Antibody variants against holo-[acyl-carrier-protein] synthase

The target was holo-[acyl-carrier-protein] synthase from Anaeromyxobacter dehalogenans.

Target sequence: MILGLGLDVVEVARIQRILAGPPARAERFLARVFAPAERAYCDARQDRATRYAARFAAKEAAVKALGTPEGVRWLDLVVERGTGAPSLALDGVAADAARRMGVARVHLTLTHDGGVAVAAVILEGAGP

Starting antibody Fv, numbered sequentially along each chain: VH: QVQLQESGPGLVKPSETLSLTCTVSGFDISPSELHWVRQAPGKGLEWLGVIFSGGDTDYNTPFTSRLTISVDTSKNQFSLKLSSVTAADTAVYYCAWFNLGYLLHWGQGTLVTVSS VL: EIVLTQSPDFQSVTPKEKVTITCRASQSVGSDLHWYQQKPDQSPKLLIQHANTLQSGIPSRFSGSGSGTDFTLTINSLEAEDAATYYCQQSDGDPLTFGQGTKLEIK

Structure prediction before any mutation:
């Protein structure tokens, strides 16, 4: 059973502007929004701004799917990269909200084209 | 529910240091970021700075030489100190809980008047 | 720093009318634009987060729209309790900045 759906679009240029700005401010932005593992993945890529934009879109889509739980942090939502498709791990307030909703699985898909990154999140409940 | 409460002296003399405390209570959730905002009488909102859960701070440019924000994690208490105050620092001071770009929970505010 | 300019600075409106308040950013902030209501002698209260998402507990007569540089807060069929000052705030750039405010008087 689908318990929530979220979609978000992030302009890559906004992320590029932050990353191209003063280094101390860029560092604070990245530390505020992205887990160390996410940064390691994104920073290893040639088009790192696009990868950061996709992860930011994923976090925003997840927050929408969860119904904007009070007190949720960006670091409660971590995009993980395994051997298959990327996945979304929930922690803290986000995990608590998902548990109260009865969420059993979190589905994430990401894409980018034309200077934008897009993410969709589906929250699935228990069941066949 | 998260609740924030500002406290401190309502009157501060020019050239002295304004000192305020924000106490956070409610759920077991501590803020990842606690922001301070002020509002001069009849004026708009002015962002002062932020403290992160790790203790790092960031201050609005006009205040970088005068502002100190700190935290006592054992008490969930946040402090603001503004040195060398003038009449221009007379304002209502708010602490606020930051959530994904917006200030979700605000304290009631405390008026600080700078006067001889 | 990103400057937010609201329009109008002040508006006097009869109850039941529709009110539109605008906020213009000096550079694109995407959808990272939020709206607050501040009643006299009260702290600000969040109305709309991320341009168009109504905060829990806020009456449906409030709505938000826009992206990039141009944003609108709309209040449909105003009520007397809506007499307040309204602020926009952006979170795309550091520092966080607020618009100068729009004072709304209901008559």
């Amino acid at each position: 059973m689908i318990l929530g759906l979220g979609l978000d679009v992030v302009e890559v240029a906004r992320i590029q502007r932050i990353l191209a700005g003063p280094p101390a401010r860029a560092e604070r932005f990245l530390a505020r929004v992205f887990a160390p593992a996410e940064r390691a993945y994104c920073d290893a890529r040639q088009d790192r701004a696009t990868r950061y934009a996709a992860r930011f879109a994923a976090k925003e889509a997840a927050v929408k799917a969860l119904g904007t739980p009070e007190g949720v942090r960006w670091l409660d939502l971590v995009v993980e990269r395994g051997t298959g498709a990327p996945s979304l791990a929930l922690d803290g307030v986000a995990a608590d909200a998902a548990r109260r909703m009865g969420v059993a699985r979190v589905h994430l898909t990401l894409t980018h084209d034309g200077g934008v990154a897009v993410a969709a999140v589906i929250l699935e409940g228990a069941g066949p | 529910q998260v609740q924030l409460q500002e406290s401190g002296p309502g009157l501060v003399k020019p050239s002295e240091t304004l000192s305020l405390t924000c106490t956070v209570s409610g759920f077991d959730i501590s803020p990842s970021e606690l922001h301070w905002v002020r509002q001069a009488p009849g004026k708009g909102l002015e962002w002062l700075g932020v403290i992160f859960s790790g203790g790092d701070t960031d201050y609005n440019t006009p205040f970088t030489s005068r502002l100190t924000i700190s935290v006592d994690t054992s008490k969930n208490q946040f402090s603001l100190k503004l040195s060398s105050v003038t009449a221009a620092d007379t304002a209502v001071y708010y602490c606020a809980w930051f959530n994904l770009g917006y200030l979700l929970h605000w304290g009631q505010g405390t008026l600080v008047t700078v006067s001889s | 720093e990103i400057v937010l300019t609201q329009s109008p600075d002040f508006q006097s409106v009869t109850p039941k009318e529709k009110v539109t308040i605008t906020c213009r950013a000096s550079q694109s902030v995407g959808s990272d634009l939020h709206w607050y209501q501040q009643k006299p002698d009260q702290s600000p209260k969040l109305l709309i987060q991320h341009a168009n998402t109504l905060q829990s507990g806020i009456p449906s007569r409030f709505s938000g729209s826009g992206s990039g540089t141009d944003f609108t807060l709309t209040i449909n069929s105003l009520e007397a309790e809506d007499a307040a000052t309204y602020y926009c705030q952006q979170s795309d750039g550091d520092p966080l900045t607020f618009g100068q405010g729009t004072k709304l008087e209901i008559k």

All structures and changes in binding were computed predictions, and none was checked by experiment.

1. The first mutant combined heavy D58->W in CDR-H2 with heavy L100->D in CDR-H3, and was predicted to bind more weakly than the starting design, which remained the baseline. Heavy D58 had formed a salt bridge with target R28, while heavy L100 had rested against target V63, V72, R73 and W74. The mutant could not be placed reliably. A charge on that largely hydrophobic patch was plausibly costly, but the two substitutions were not separated.

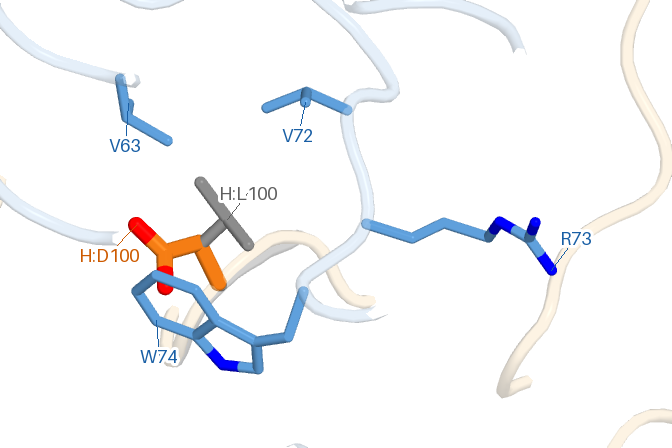
Heavy L100->D near target V63, V72, R73 and W74, overlaid on the baseline pose, with the old side chain gray, the new one orange and target residues blue. The close-ups each come from a single predicted structure, whose polar contacts are dashed; a bond that most other predictions lack is treated as absent in the text.

2. Heavy N99->F, in CDR-H3, was predicted to be harmful. The asparagine had touched target G71 and hydrogen-bonded to the backbone of target V72. A phenylalanine side chain cannot make that bond, and in this background the ring apparently did not compensate, although its contacts remained uncertain.

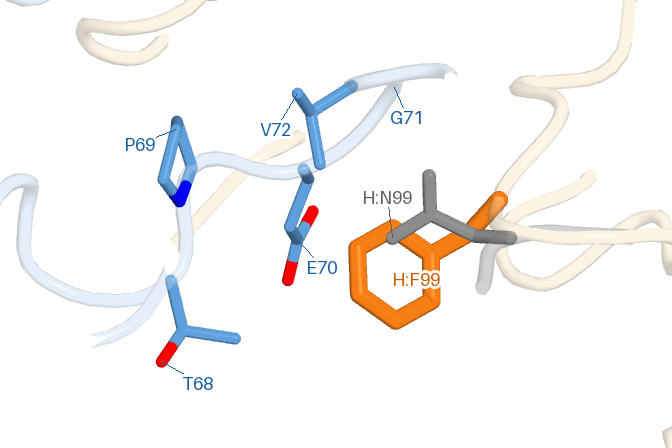
Heavy N99->F beside the target loop from T68 to V72.

3. With heavy E33->S in CDR-H1, the antibody was predicted to bind worse. The glutamate had made a salt bridge with R32 on a target helix. No dependable structure emerged, but a short, neutral serine would be unable to preserve that charge pairing.

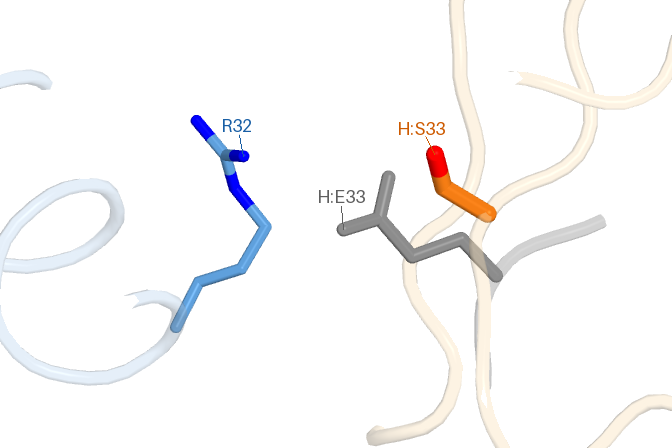
Heavy E33->S with target R32.

4. Heavy F52->R, in CDR-H2, was predicted to weaken binding, so the starting design still stood. The phenylalanine had only grazed target R32, and the mutant's placement was unclear. One possible cause was repulsion between the new arginine and target R28 and R32.

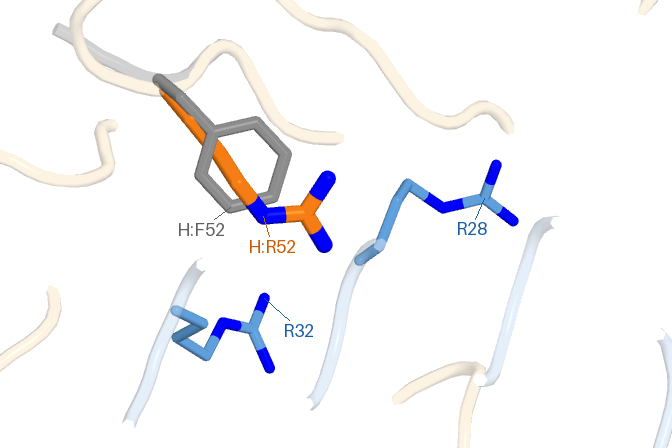
Heavy F52->R overlaid on the baseline pose, near target R28 and R32.

5. The mutant carrying heavy P31->R in CDR-H1 was predicted to bind more tightly and became the baseline. Proline had made no lasting contact with the target, whereas arginine lay near target R73. Two neighboring positive charges would ordinarily repel, so the contacts did not explain the gain.

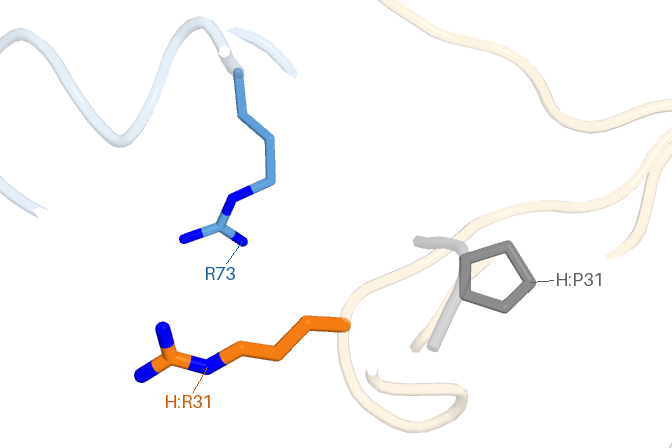
Heavy P31->R near target R73, with the earlier antibody overlaid on the new pose.

6. Heavy D58->T was predicted to be harmless but no better, and was not kept. The salt bridge to target R28 gave way to a hydrogen bond, with packing preserved, and heavy R31 gained a salt bridge to target D76. A small polar residue therefore seemed sufficient at heavy position 58, even without a charge.

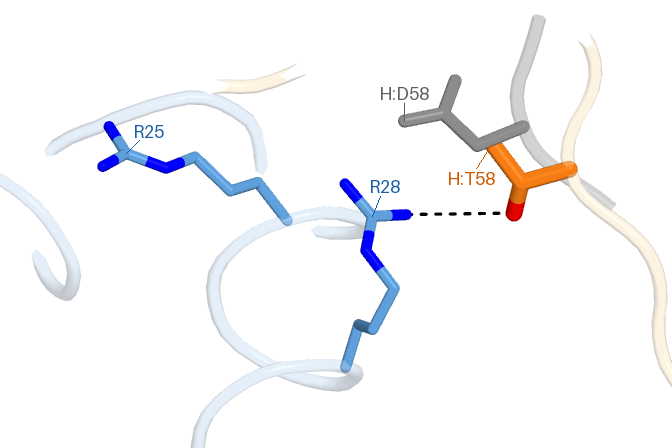
Heavy D58->T with target R25 and R28.

7. Together, heavy F52->T and heavy N99->Y were predicted to be very harmful. In the baseline, heavy F52 leaned on target R28, and heavy N99 met target G71 and the backbone of V72. Either set of contacts could have suffered, but without a trustworthy model of the complex, this pair alone could not show which mattered.

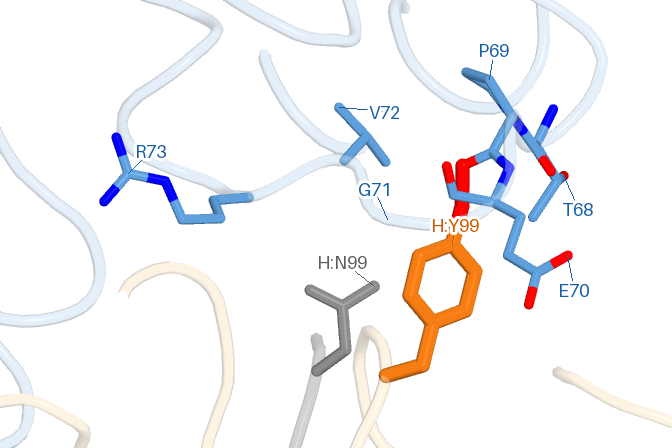
Heavy N99->Y in the double mutant, with target T68 through R73.

8. The mutant with heavy N99->Y alone was predicted to bind much more weakly, and it too had no well-defined position on the target. Tyrosine was thus enough for a large loss with heavy F52 intact. It may have given up the hydrogen bond to target V72 without fitting its bulky, hydroxyl-tipped ring against the loop.

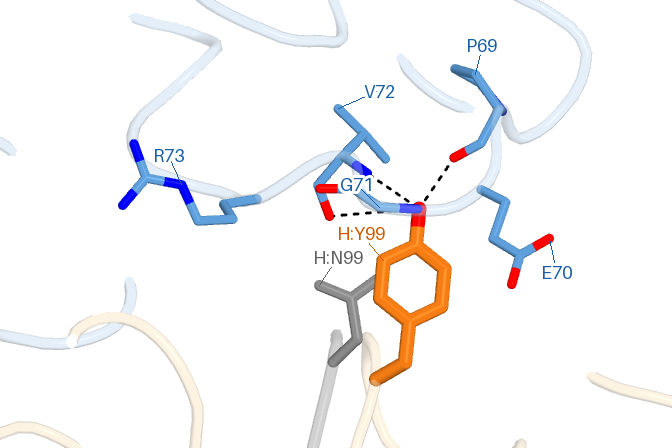
Heavy N99->Y with target P69 through R73.

9. Heavy R31->K was predicted to leave binding about the same, and the baseline kept its arginine. Lysine sat near target R73, just as arginine had. Either long, positively charged side chain appeared acceptable here, despite the like charge nearby.

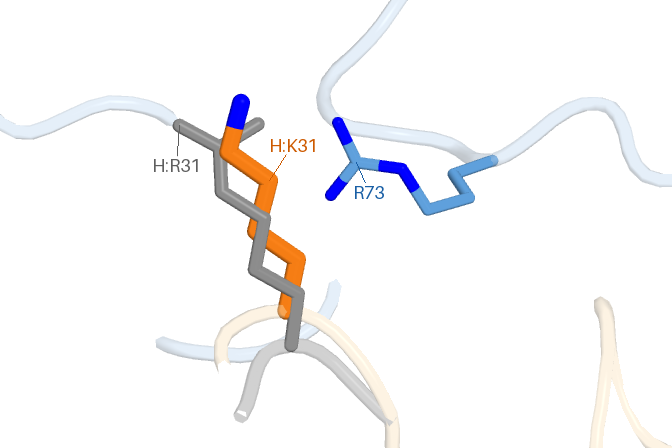
Heavy R31->K next to target R73.

10. Light D32->Y, in CDR-L1, was predicted to be helpful and was carried forward. The aspartate had formed a salt bridge with target R14, but also lay close to the negative target E60. Tyrosine instead packed against target R14 and F56, both in helices, while heavy R31 gained a salt bridge to target D76. Added aromatic packing and relief from repulsion probably outweighed the lost charge pair.

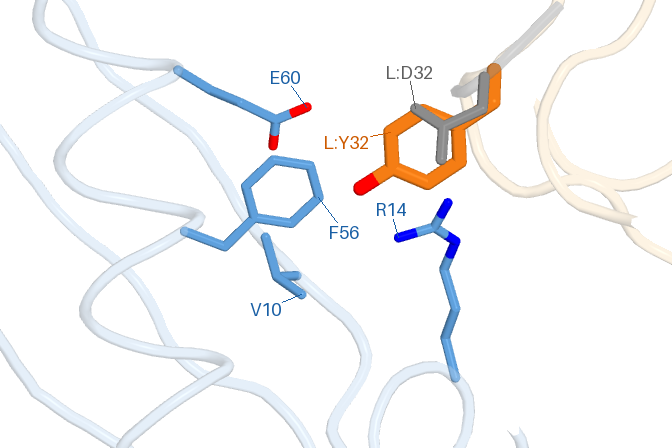
Light D32->Y among target V10, R14, F56 and E60.

11. The mutant pairing heavy F98->E with heavy N99->F, both in CDR-H3, was predicted to bind far more tightly and became the baseline. Heavy F98 had lain against target R32, while the glutamate found no steady partner. Heavy F99 exchanged the asparagine's hydrogen bond for packing along target T68, E70, G71 and V72. Heavy W97 and L104 also settled against target E70, although heavy R31 lost its bridge to target D76 and heavy L100 lost touch with target R73. Broader coverage of the loop may have explained the gain. Yet heavy N99->F alone had been predicted to harm the starting design, and heavy F98->E was never tried alone, so the credit belonged to the pair in this background.

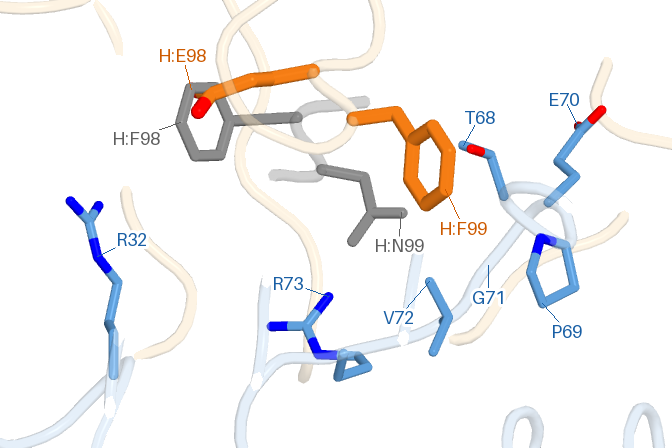
Heavy F98->E and N99->F with target R32 and T68 through R73.

12. With heavy F99->Y and heavy L100->I, the antibody was predicted to bind much worse, and both were dropped. Heavy F99 had covered the target loop, and heavy L100 had contacted target W74. The new contacts could not be established. An added hydroxyl or a shifted branch might have spoiled a close fit; the earlier tyrosine mutants cast suspicion on the hydroxyl without clearing the isoleucine.

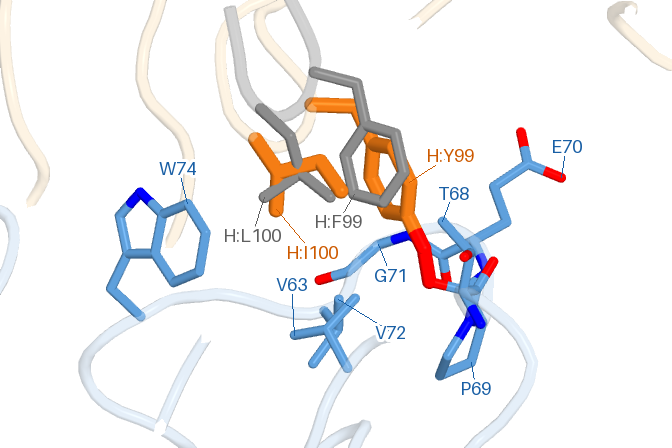
Heavy F99->Y and L100->I with target V63, T68 through V72, and W74.

13. Heavy R31->Q was predicted to be strongly harmful, so arginine stayed. In this baseline, heavy R31 lay against target R73 and shared a backbone hydrogen bond with it. The glutamine mutant gave no reliable binding geometry. Given the earlier tolerance of lysine, length or positive charge seemed to matter, though the contacts left the reason open.

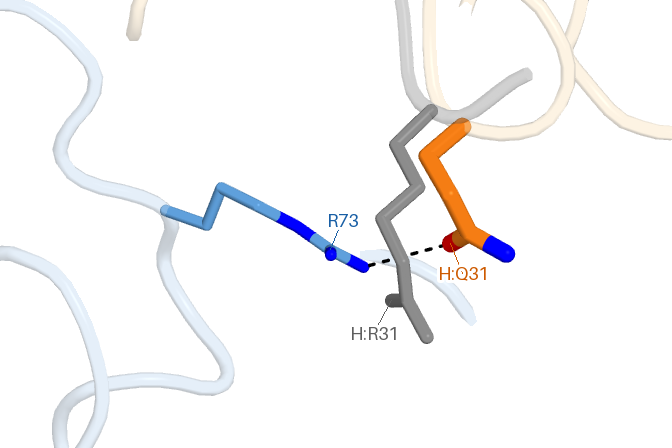
Heavy R31->Q beside target R73.

14. The light Y32->Q mutant was predicted to bind far more weakly and was set aside. By now the tyrosine packed against target R14, F56 and E60 and hydrogen-bonded to E60. Glutamine kept that bond and the R14 contact, but lost the other packing. Elsewhere, light S28 gained a hydrogen bond to target E11, and heavy H105 stopped packing against target E70. Polar contacts apparently could not replace the ring's broad surface.

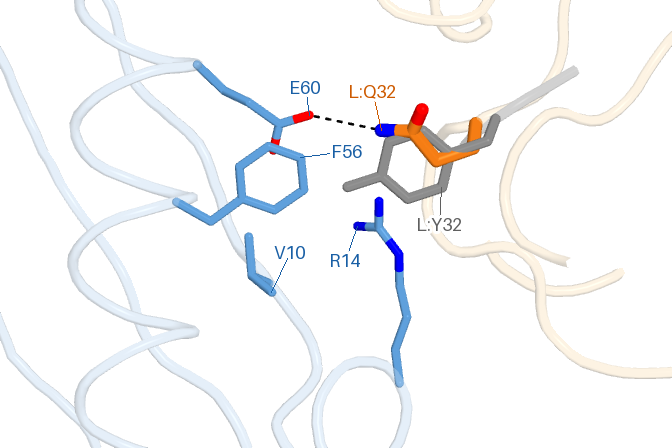
Light Y32->Q among target V10, R14, F56 and E60.

The best design of the series was mutant 11, which carried heavy P31->R, F98->E and N99->F together with light D32->Y. It was predicted to bind far better than the start, and its interface was modelled with confidence.

Final sequence: VH: QVQLQESGPGLVKPSETLSLTCTVSGFDISRSELHWVRQAPGKGLEWLGVIFSGGDTDYNTPFTSRLTISVDTSKNQFSLKLSSVTAADTAVYYCAWEFLGYLLHWGQGTLVTVSS VL: EIVLTQSPDFQSVTPKEKVTITCRASQSVGSYLHWYQQKPDQSPKLLIQHANTLQSGIPSRFSGSGSGTDFTLTINSLEAEDAATYYCQQSDGDPLTFGQGTKLEIK

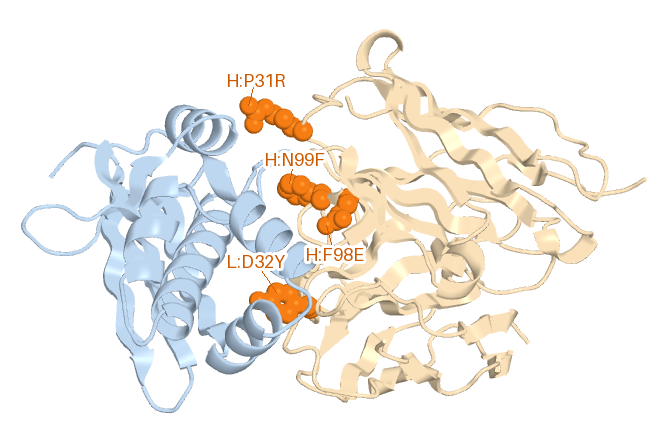
The whole final complex, with the target pale blue, the antibody pale orange and side chains that differ from the start as orange spheres.

Overall, the predictions favored aromatic packing in two places. Tyrosine at light 32 covered target R14, F56 and E60, while phenylalanine at heavy 99, accompanied by heavy E98, covered the target loop from T68 to V72. Around that ring, heavy W97, L104 and H105 met target E70, and heavy L100 met target W74. At heavy 31, beside target R73, a long basic side chain was preferred.

The predictions also favored mostly acidic partners for the target's helical arginines. In the final model, light D92 paired with target R14 and R17, heavy D56 with target R28, and heavy D58 with target R25, although threonine had been tolerated at heavy 58. Heavy E33, heavy F52 and light D94 rested against target R32, R28 and R25, respectively.

They argued against serine at heavy 33, arginine at heavy 52, tyrosine at heavy 99, and glutamine at heavy 31 or light 32. Replacing heavy L100 looked risky, though it was tried only in double mutants. The safest choice on these predictions was to keep that leucine and to keep heavy E98 and F99 together.